The binder covers a mostly helical surface on a DUF2383 domain-containing protein from Methylococcaceae. The surface runs from a short loop, across a hydrophobic patch, to a strip of charged side chains. All structures and binding effects described here come from computational prediction, and none is measured.

Target sequence: MRNFEQVKDVLDHGKALHDQIRNYYETLKQQADNSQIRLKMALDYLSRHEDEQKEMLERFEENARSAILDTWLQFAPSDHVEELLANAAPRPDMTVDEVVKMACAFDDALVTLYKEAAAEMDDPKARDVFNNLAEASEKEKQRIIRDTQQMLHEI

Starting binder: MTKRERDRNELIYLKYKLAAAAKELIDALKRSDVSIEERIKKLEKFIKSYEALKKLIEKIAREAQ

The predicted pose of the binder on its target:
């Protein structure tokens, strides 16, 4: 059972989850043939999305006050992202719609993770960090849906 | 799948990657909270994407002669 002791530990976990999700998309991208050009474009987009989210967390940690990052909590995170990854079987016939649905599921799991972290914070500034991350994850899910629907429409 | 069809698909993919790298670079340049190191990484990705597309275009042009 994981138990995070400080805000920065949760953020480091978030960065690691984004790396794992990116690796999943990169694995699918490596399996995709050049005849599956729309799938490769969607997977490249999703991989970039995960890098952007990791970079955002890195910038936050670099720029945040140490008092916020060092704020104590007792948090045993849900493992919804890890469960999704463990149950995700790459298939050679995956569609753009299927990978977009997986991307939405990952973002929903991240929203849940950050809302759970927020619920464990007594300090209002630290709580706001996690509420903002949950809101950002929800906005990125909506952006993914819009952007990939645009790609599918152009097919 | 013919060689022409593979080249066409690769052109589409590389054009997409170049546009995506350009957007990331531009977005990074607009933000005040992005480090010089991150900006350099985005520029390097853009340059690599440009060079890959240029190489494919040059290859296709040579093979059409």
């Amino acid at each position: 059972m994981r138990n995070f002791e400080q805000v920065k530990d949760v953020l480091d976990h978030g960065k690691a989850l984004h790396d794992q999700i990116r690796n999943y998309y990169e694995t699918l991208k490596q399996q995709a043939d050049n005849s599956q050009i729309r799938l490769k474009m969607a997977l490249d987009y999703l991989s970039r999305h995960e890098d952007e989210q990791k970079e955002m967390l890195e910038r936050f940690e670099e720029n945040a006050r140490s008092a916020i990052l060092d704020t104590w909590l007792q948090f045993a995170p849900s493992d919804h992202v890890e469960e999704l990854l463990a149950n995700a079987a790459p298939r050679p016939d995956m569609t753009v719609d299927e990978v977009v649905k997986m991307a939405c599921a990952f973002d929903d799991a991240l929203v849940t993770l950050y809302k759970e972290a927020a619920a464990e914070m007594d300090d209002p500034k630290a709580r706001d960090v996690f509420n903002n991350l949950a809101e950002a994850s929800e906005k990125e899910k909506q952006r993914i849906i819009r952007d990939t629907q645009q790609m599918l429409h152009e097919i | 799948m013919t060689k022409r069809e593979r080249d066409r698909n690769e052109l589409i993919y590389l054009k997409y990657k170049l546009a995506a790298a350009a957007k990331e670079l531009i977005d990074a340049l607009k933000r005040s909270d992005v480090s010089i190191e991150e900006r350099i990484k985005k520029l390097e990705k853009f340059i690599k994407s440009y060079e890959a597309l240029k190489k494919l275009i040059e290859k296709i042009a040579r093979e059409a002669q």

Each round edits the template, the best binder so far, and is compared with it.

## Round 1: R6→S and K17→Q

In the binder's first helix, R6 grazes target N34 and K17 rests against target D44. The pair of edits is predicted to be advantageous and enters the template. S6 hydrogen-bonds to N34, while Q17 hydrogen-bonds to D44 and forms a backbone hydrogen bond with target R48. Neutral polar groups may fit these sites better than long cations, though neither edit is isolated.

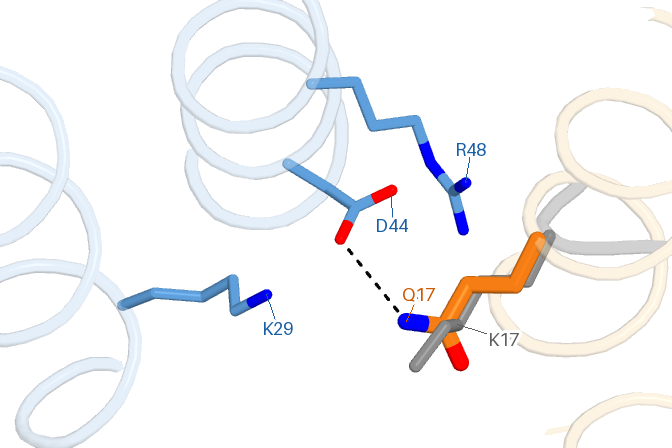
K17→Q beside target K29, D44 and R48, with the old side chain gray, the new one orange and target residues blue. These views use one predicted model apiece and draw its polar contacts as dashes; a bond that most other predictions lack is treated as absent in the text.

## Round 2: E10→L and Q17→V

Binder E10, also in the first helix, only brushes target N34, while Q17 bonds to target D44 and R48. The edits are predicted to be tolerated, without improvement, so the template stands. L10 lies against N34, and V17 keeps only the backbone bond to R48. Added packing may offset the lost polar contacts.

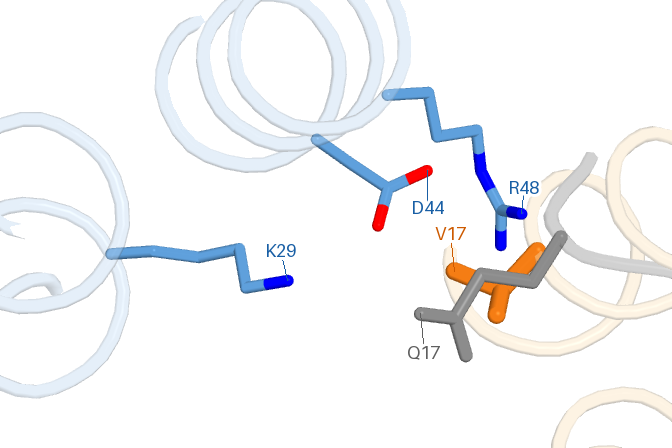
Q17→V with target K29, D44 and R48.

## Round 3: A21→S

Binder A21, further along that helix, has marginal contact with target R48. Serine is predicted to stabilize the complex and is carried forward. S21 hydrogen-bonds to R48, binder E24 now packs against the same arginine, and binder Y16 gains a hydrogen bond to target D44. The hydroxyl probably helps hold R48 in place while adding little bulk.

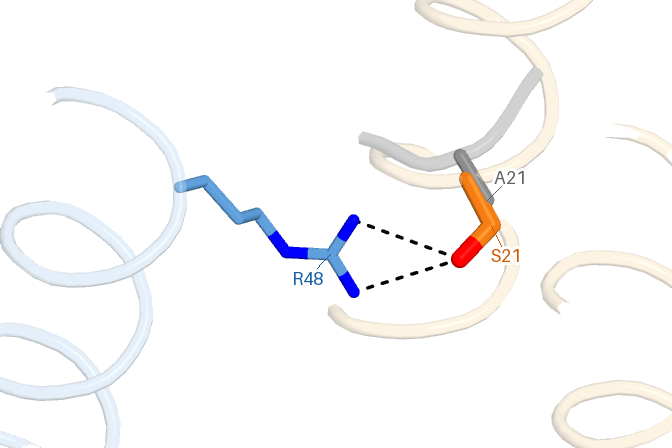
A21→S next to target R48.

## Round 4: Y13→E and Q17→E

Binder Y13 lies across target I37, K40, M41 and D44, and Q17 bonds to D44 and R48. The result is a large predicted loss. No reliable binding arrangement emerges. Likely causes are the removal of a ring from the hydrophobic patch and the placement of two carboxylates near acidic D44.

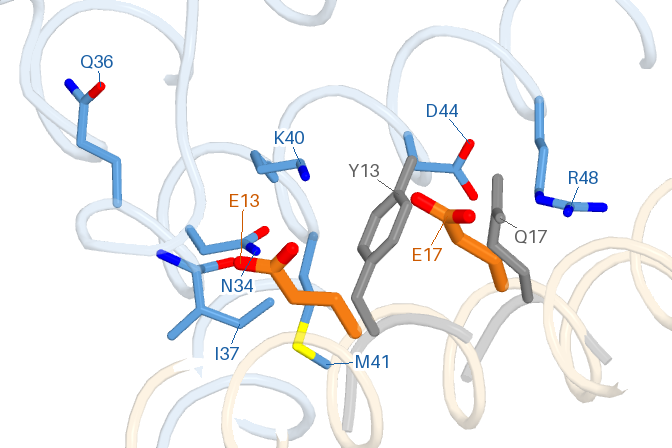
Y13→E and Q17→E overlaid on the template's pose, near target I37, K40, M41, D44 and R48.

## Round 5: Y16→M

Binder Y16 packs against target M41, D44 and M151, and hydrogen-bonds to D44 and the backbone of target Y45. Methionine is strongly disfavored by the calculation. The binder cannot be placed with confidence, which suggests that a flexible hydrophobic chain is no substitute for a rigid, hydrogen-bonding ring.

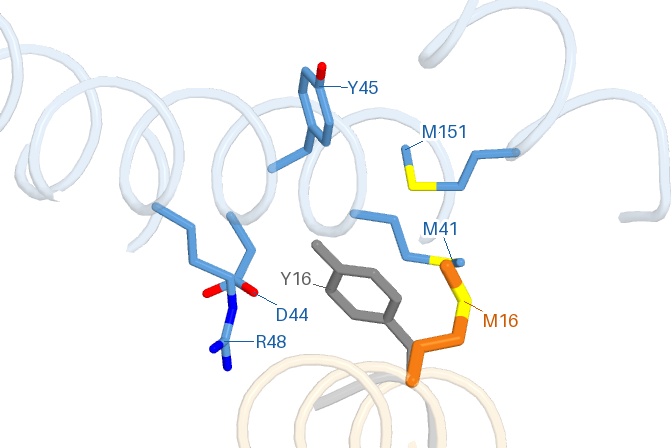
Y16→M overlaid on the template's pose, among target M41, D44, Y45 and M151.

## Round 6: Y16→N

Asparagine replaces the same tyrosine, with its packing on target M41 and M151 and its two hydrogen bonds. This edit is predicted to diminish binding sharply. The modelled placement is again uncertain. Asparagine can hydrogen-bond, but is probably too short to reach the tyrosine's partners or cover the methionines.

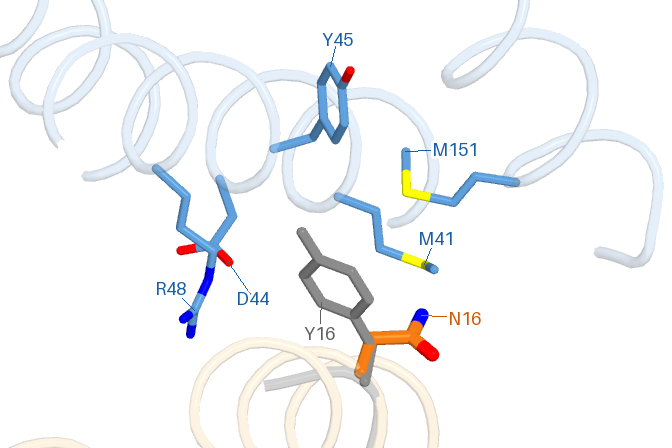
Y16→N overlaid on the template's pose, among target M41, D44, Y45 and M151.

## Round 7: E10→R

Binder E10 makes only glancing contact with target N34. Arginine here is predicted to be damaging, and the template keeps glutamate. R10 does pack against N34, so the contacts do not account for the loss.

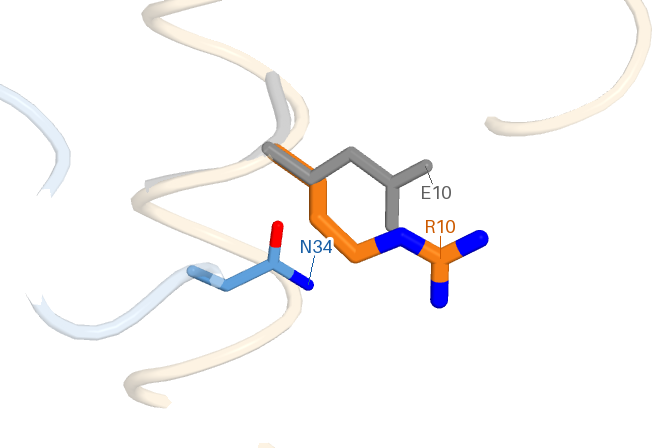
E10→R beside target N34.

## Round 8: R31→A and E38→H

R31, in the binder's loop, sits near the like charge of target R59. Binder E38, in the second helix, forms a salt bridge with R59 but presses against acidic target E55. The calculation is essentially neutral on these edits, which are not kept. A31 has no lasting target contact, H38 packs on E55, and binder D33 takes over the bridge to R59. Relief of the two repulsions apparently brings little net benefit.

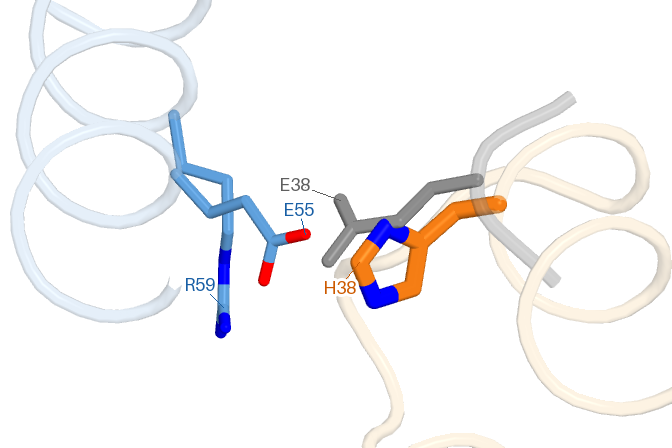
E38→H with target E55 and R59.

## Round 9: Y16→W and Q17→D

Binder Y16 hydrogen-bonds to target D44 and Y45, and Q17 to D44 and R48. Together, the replacements are predicted to destabilize the complex severely. W16 packs against target M41, D44, Y45 and M151 but makes neither of the tyrosine's hydrogen bonds. D17 gains a salt bridge to R48 yet puts negative charge beside D44. The missing bonds, the repulsion or both could be responsible.

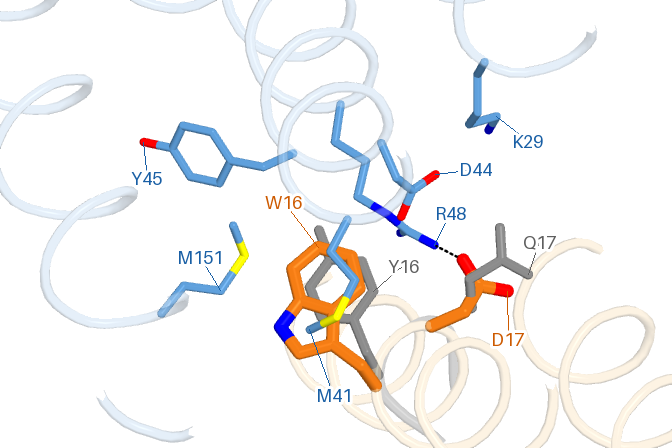
Y16→W and Q17→D among target M41, D44, Y45, R48 and M151.

## Round 10: N9→R and Y13→F

Binder N9 hydrogen-bonds to the backbone of target N34 and touches target I37, while Y13 covers the hydrophobic patch. A large predicted loss follows. The model finds no dependable placement. Arginine may be too long for asparagine's backbone contact, but a role for the missing tyrosine hydroxyl cannot be excluded.

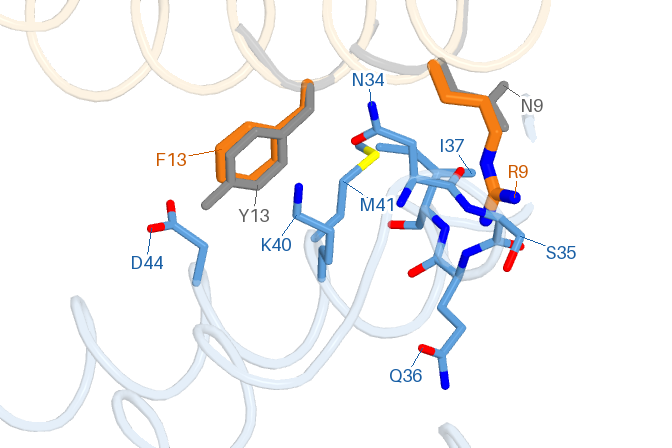
N9→R and Y13→F overlaid on the template's pose, near target N34, I37, K40 and M41.

## Round 11: M1→L and N9→Y

The binder's terminal M1 rests on target N34 and S35, and N9 bonds to the N34 backbone. The calculation disfavors this pair. L1 preserves the methionine's contacts, whereas Y9 retains only packing on target I37. The lost hydrogen bond is thus the likelier cause.

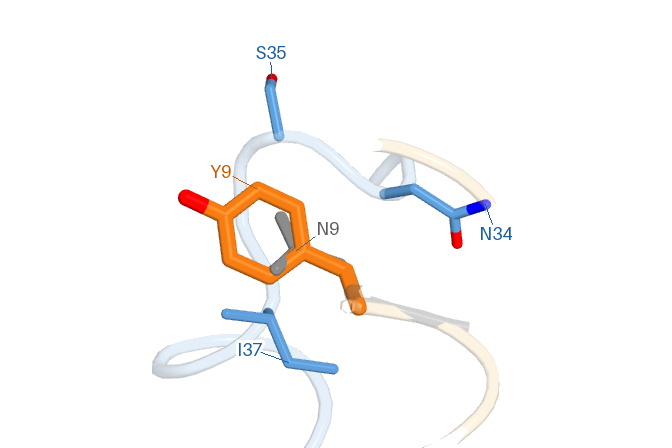
N9→Y with target N34, S35 and I37.

## Round 12: E10→D and E38→R

Binder E10 skims target N34, and E38 lies between attraction to target R59 and repulsion from target E55. These edits are predicted to boost binding, and both join the template. D10 remains peripheral, while R38 forms salt bridges with target E58 and E62. Binder D33 pairs with R59 and binder I12 gains packing on target I37, although Q17 loses its backbone bond to target R48. Better charge matching is a plausible explanation, but the two edits are not separated.

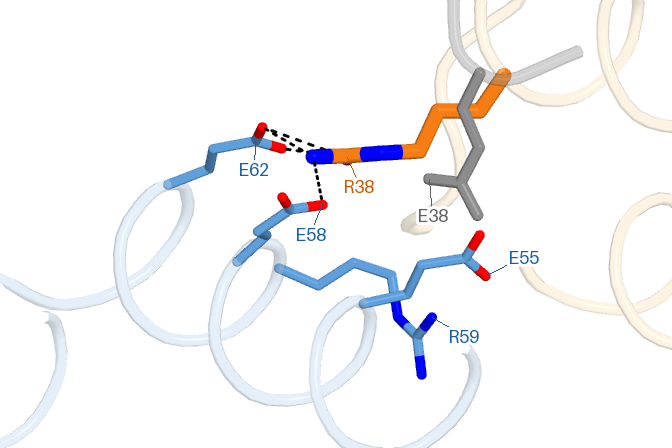
E38→R among target E55, E58, R59 and E62.

## Round 13: D10→N and K42→T

Binder D10 scarcely meets target N34, and K42, in the second helix, forms a salt bridge with target E55. The combination is a predicted loss. N10 gains a hydrogen bond to N34, but T42 makes no steady target contact. Binder S6 loses its backbone bond to N34, and R38 trades target E58 for D51. Removing the lysine may unsettle the charge pairing along this helix.

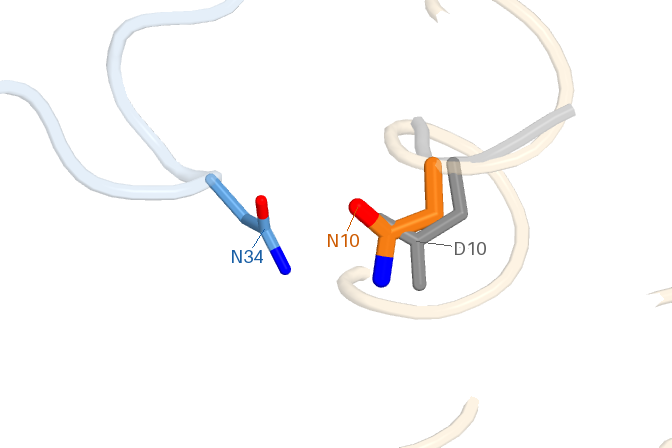
D10→N beside target N34.

## Round 14: M1→P and Y16→F

Binder M1 contacts target N34 and S35, and Y16 both packs and hydrogen-bonds around target D44. The edits are predicted to destabilize the complex. P1 loses the loop contacts, and F16 keeps the packing but neither hydrogen bond. The drop is smaller than with methionine or asparagine at position 16, suggesting that the ring has value by itself. The hydroxyl's contribution cannot be separated from that of M1.

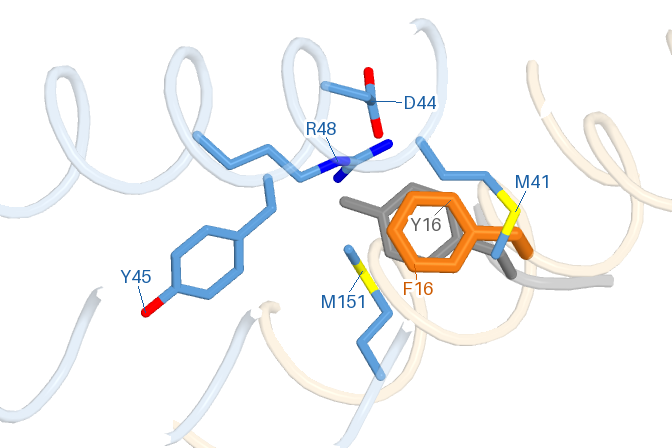
Y16→F among target M41, D44, Y45 and M151.

## Round 15: R38→H

Binder R38 bridges to target E58 and E62. Histidine is predicted to be tolerated, with no clear gain, so arginine stays. H38 gives up both bridges and packs against target E55 instead. Those bridges therefore seem dispensable, which cautions against crediting them with the round 12 gain.

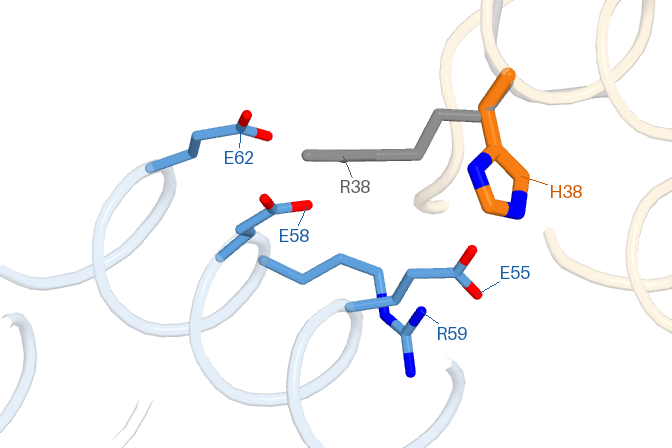
R38→H among target E55, E58, R59 and E62.

## Round 16: I12→A and V34→I

Binder I12 packs against target I37 and M41, and binder V34, in the loop, lightly touches target R59. This pair is predicted to be damaging. I34 packs against R59, but A12 loses steady contact with the target, and binder Y13 no longer packs on target D44. Reduced coverage of the hydrophobic patch probably outweighs the added contact.

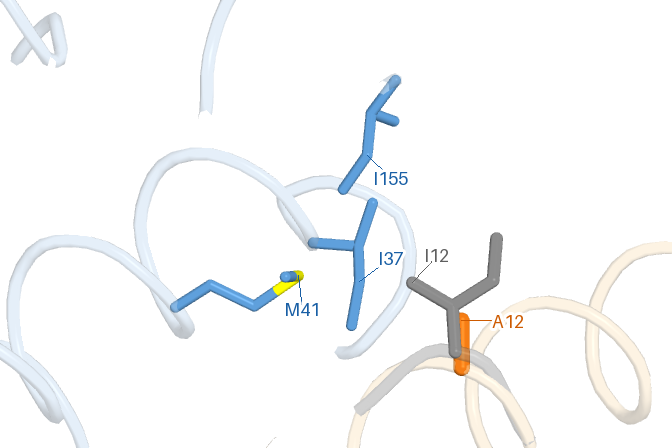
I12→A near target I37, M41 and I155.

## Round 17: Y13→K and K45→E

Binder Y13 spans target I37, K40, M41 and D44, while binder K45 sits close to the like charge of target R48. The calculation strongly disfavors the edits. No trustworthy complex is obtained. Lysine probably replaces the ring poorly and may repel K40, and any benefit from E45 remains unknown.

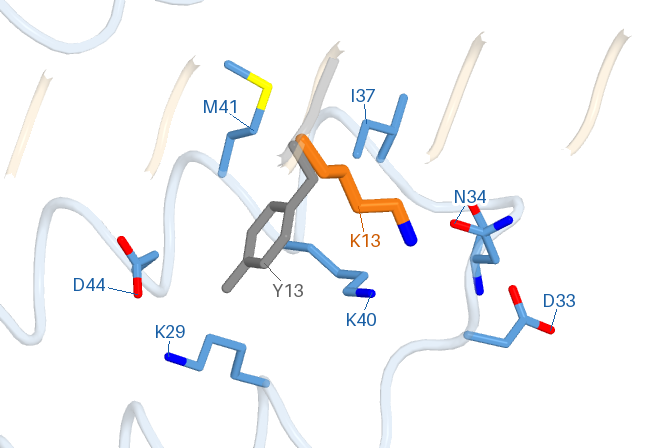
Y13→K overlaid on the template's pose, near target I37, K40, M41 and D44.

## The final design

The best design overall is the round 12 template, carrying R6→S, E10→D, K17→Q, A21→S and E38→R. It shows a large predicted gain over the starting binder, and its interface is modelled with confidence.

Final binder: MTKRESDRNDLIYLKYQLAASAKELIDALKRSDVSIERRIKKLEKFIKSYEALKKLIEKIAREAQ

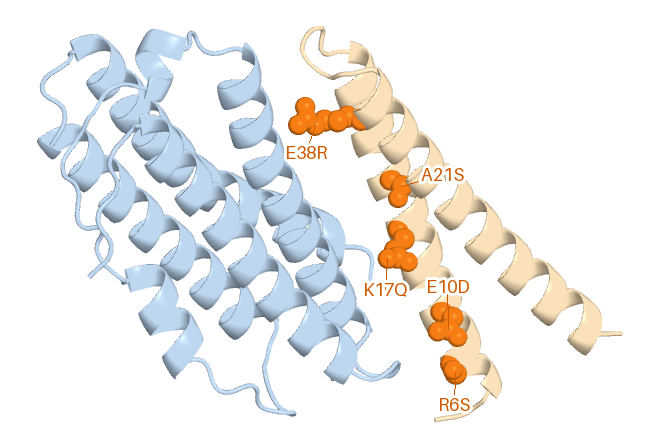
The final complex, with the target pale blue, the binder pale orange and side chains that differ from the start as orange spheres.

## What the target wants

The predictions favor a first helix that covers target I37, M41 and M151 with binder I12, Y13 and Y16. Tyrosine at 16 supplies both a ring and hydrogen bonds to target D44 and the Y45 backbone. Every variant lacking either tyrosine fares worse, although position 13 is only ever changed alongside another edit.

Around this core, the calculations favor compact, neutral polar side chains: binder S6 and N9 for target N34, Q17 for D44, and S21 for R48. On the charged strip, they support pairing binder K42 with target E55 and binder D33 with target R59, while position 38 accepts arginine or histidine.

The changes to avoid, by prediction, are replacing either tyrosine and placing arginine at position 10. Evidence from paired edits also argues against acids at 17, bulky residues at 9, and shortening I12 or K42.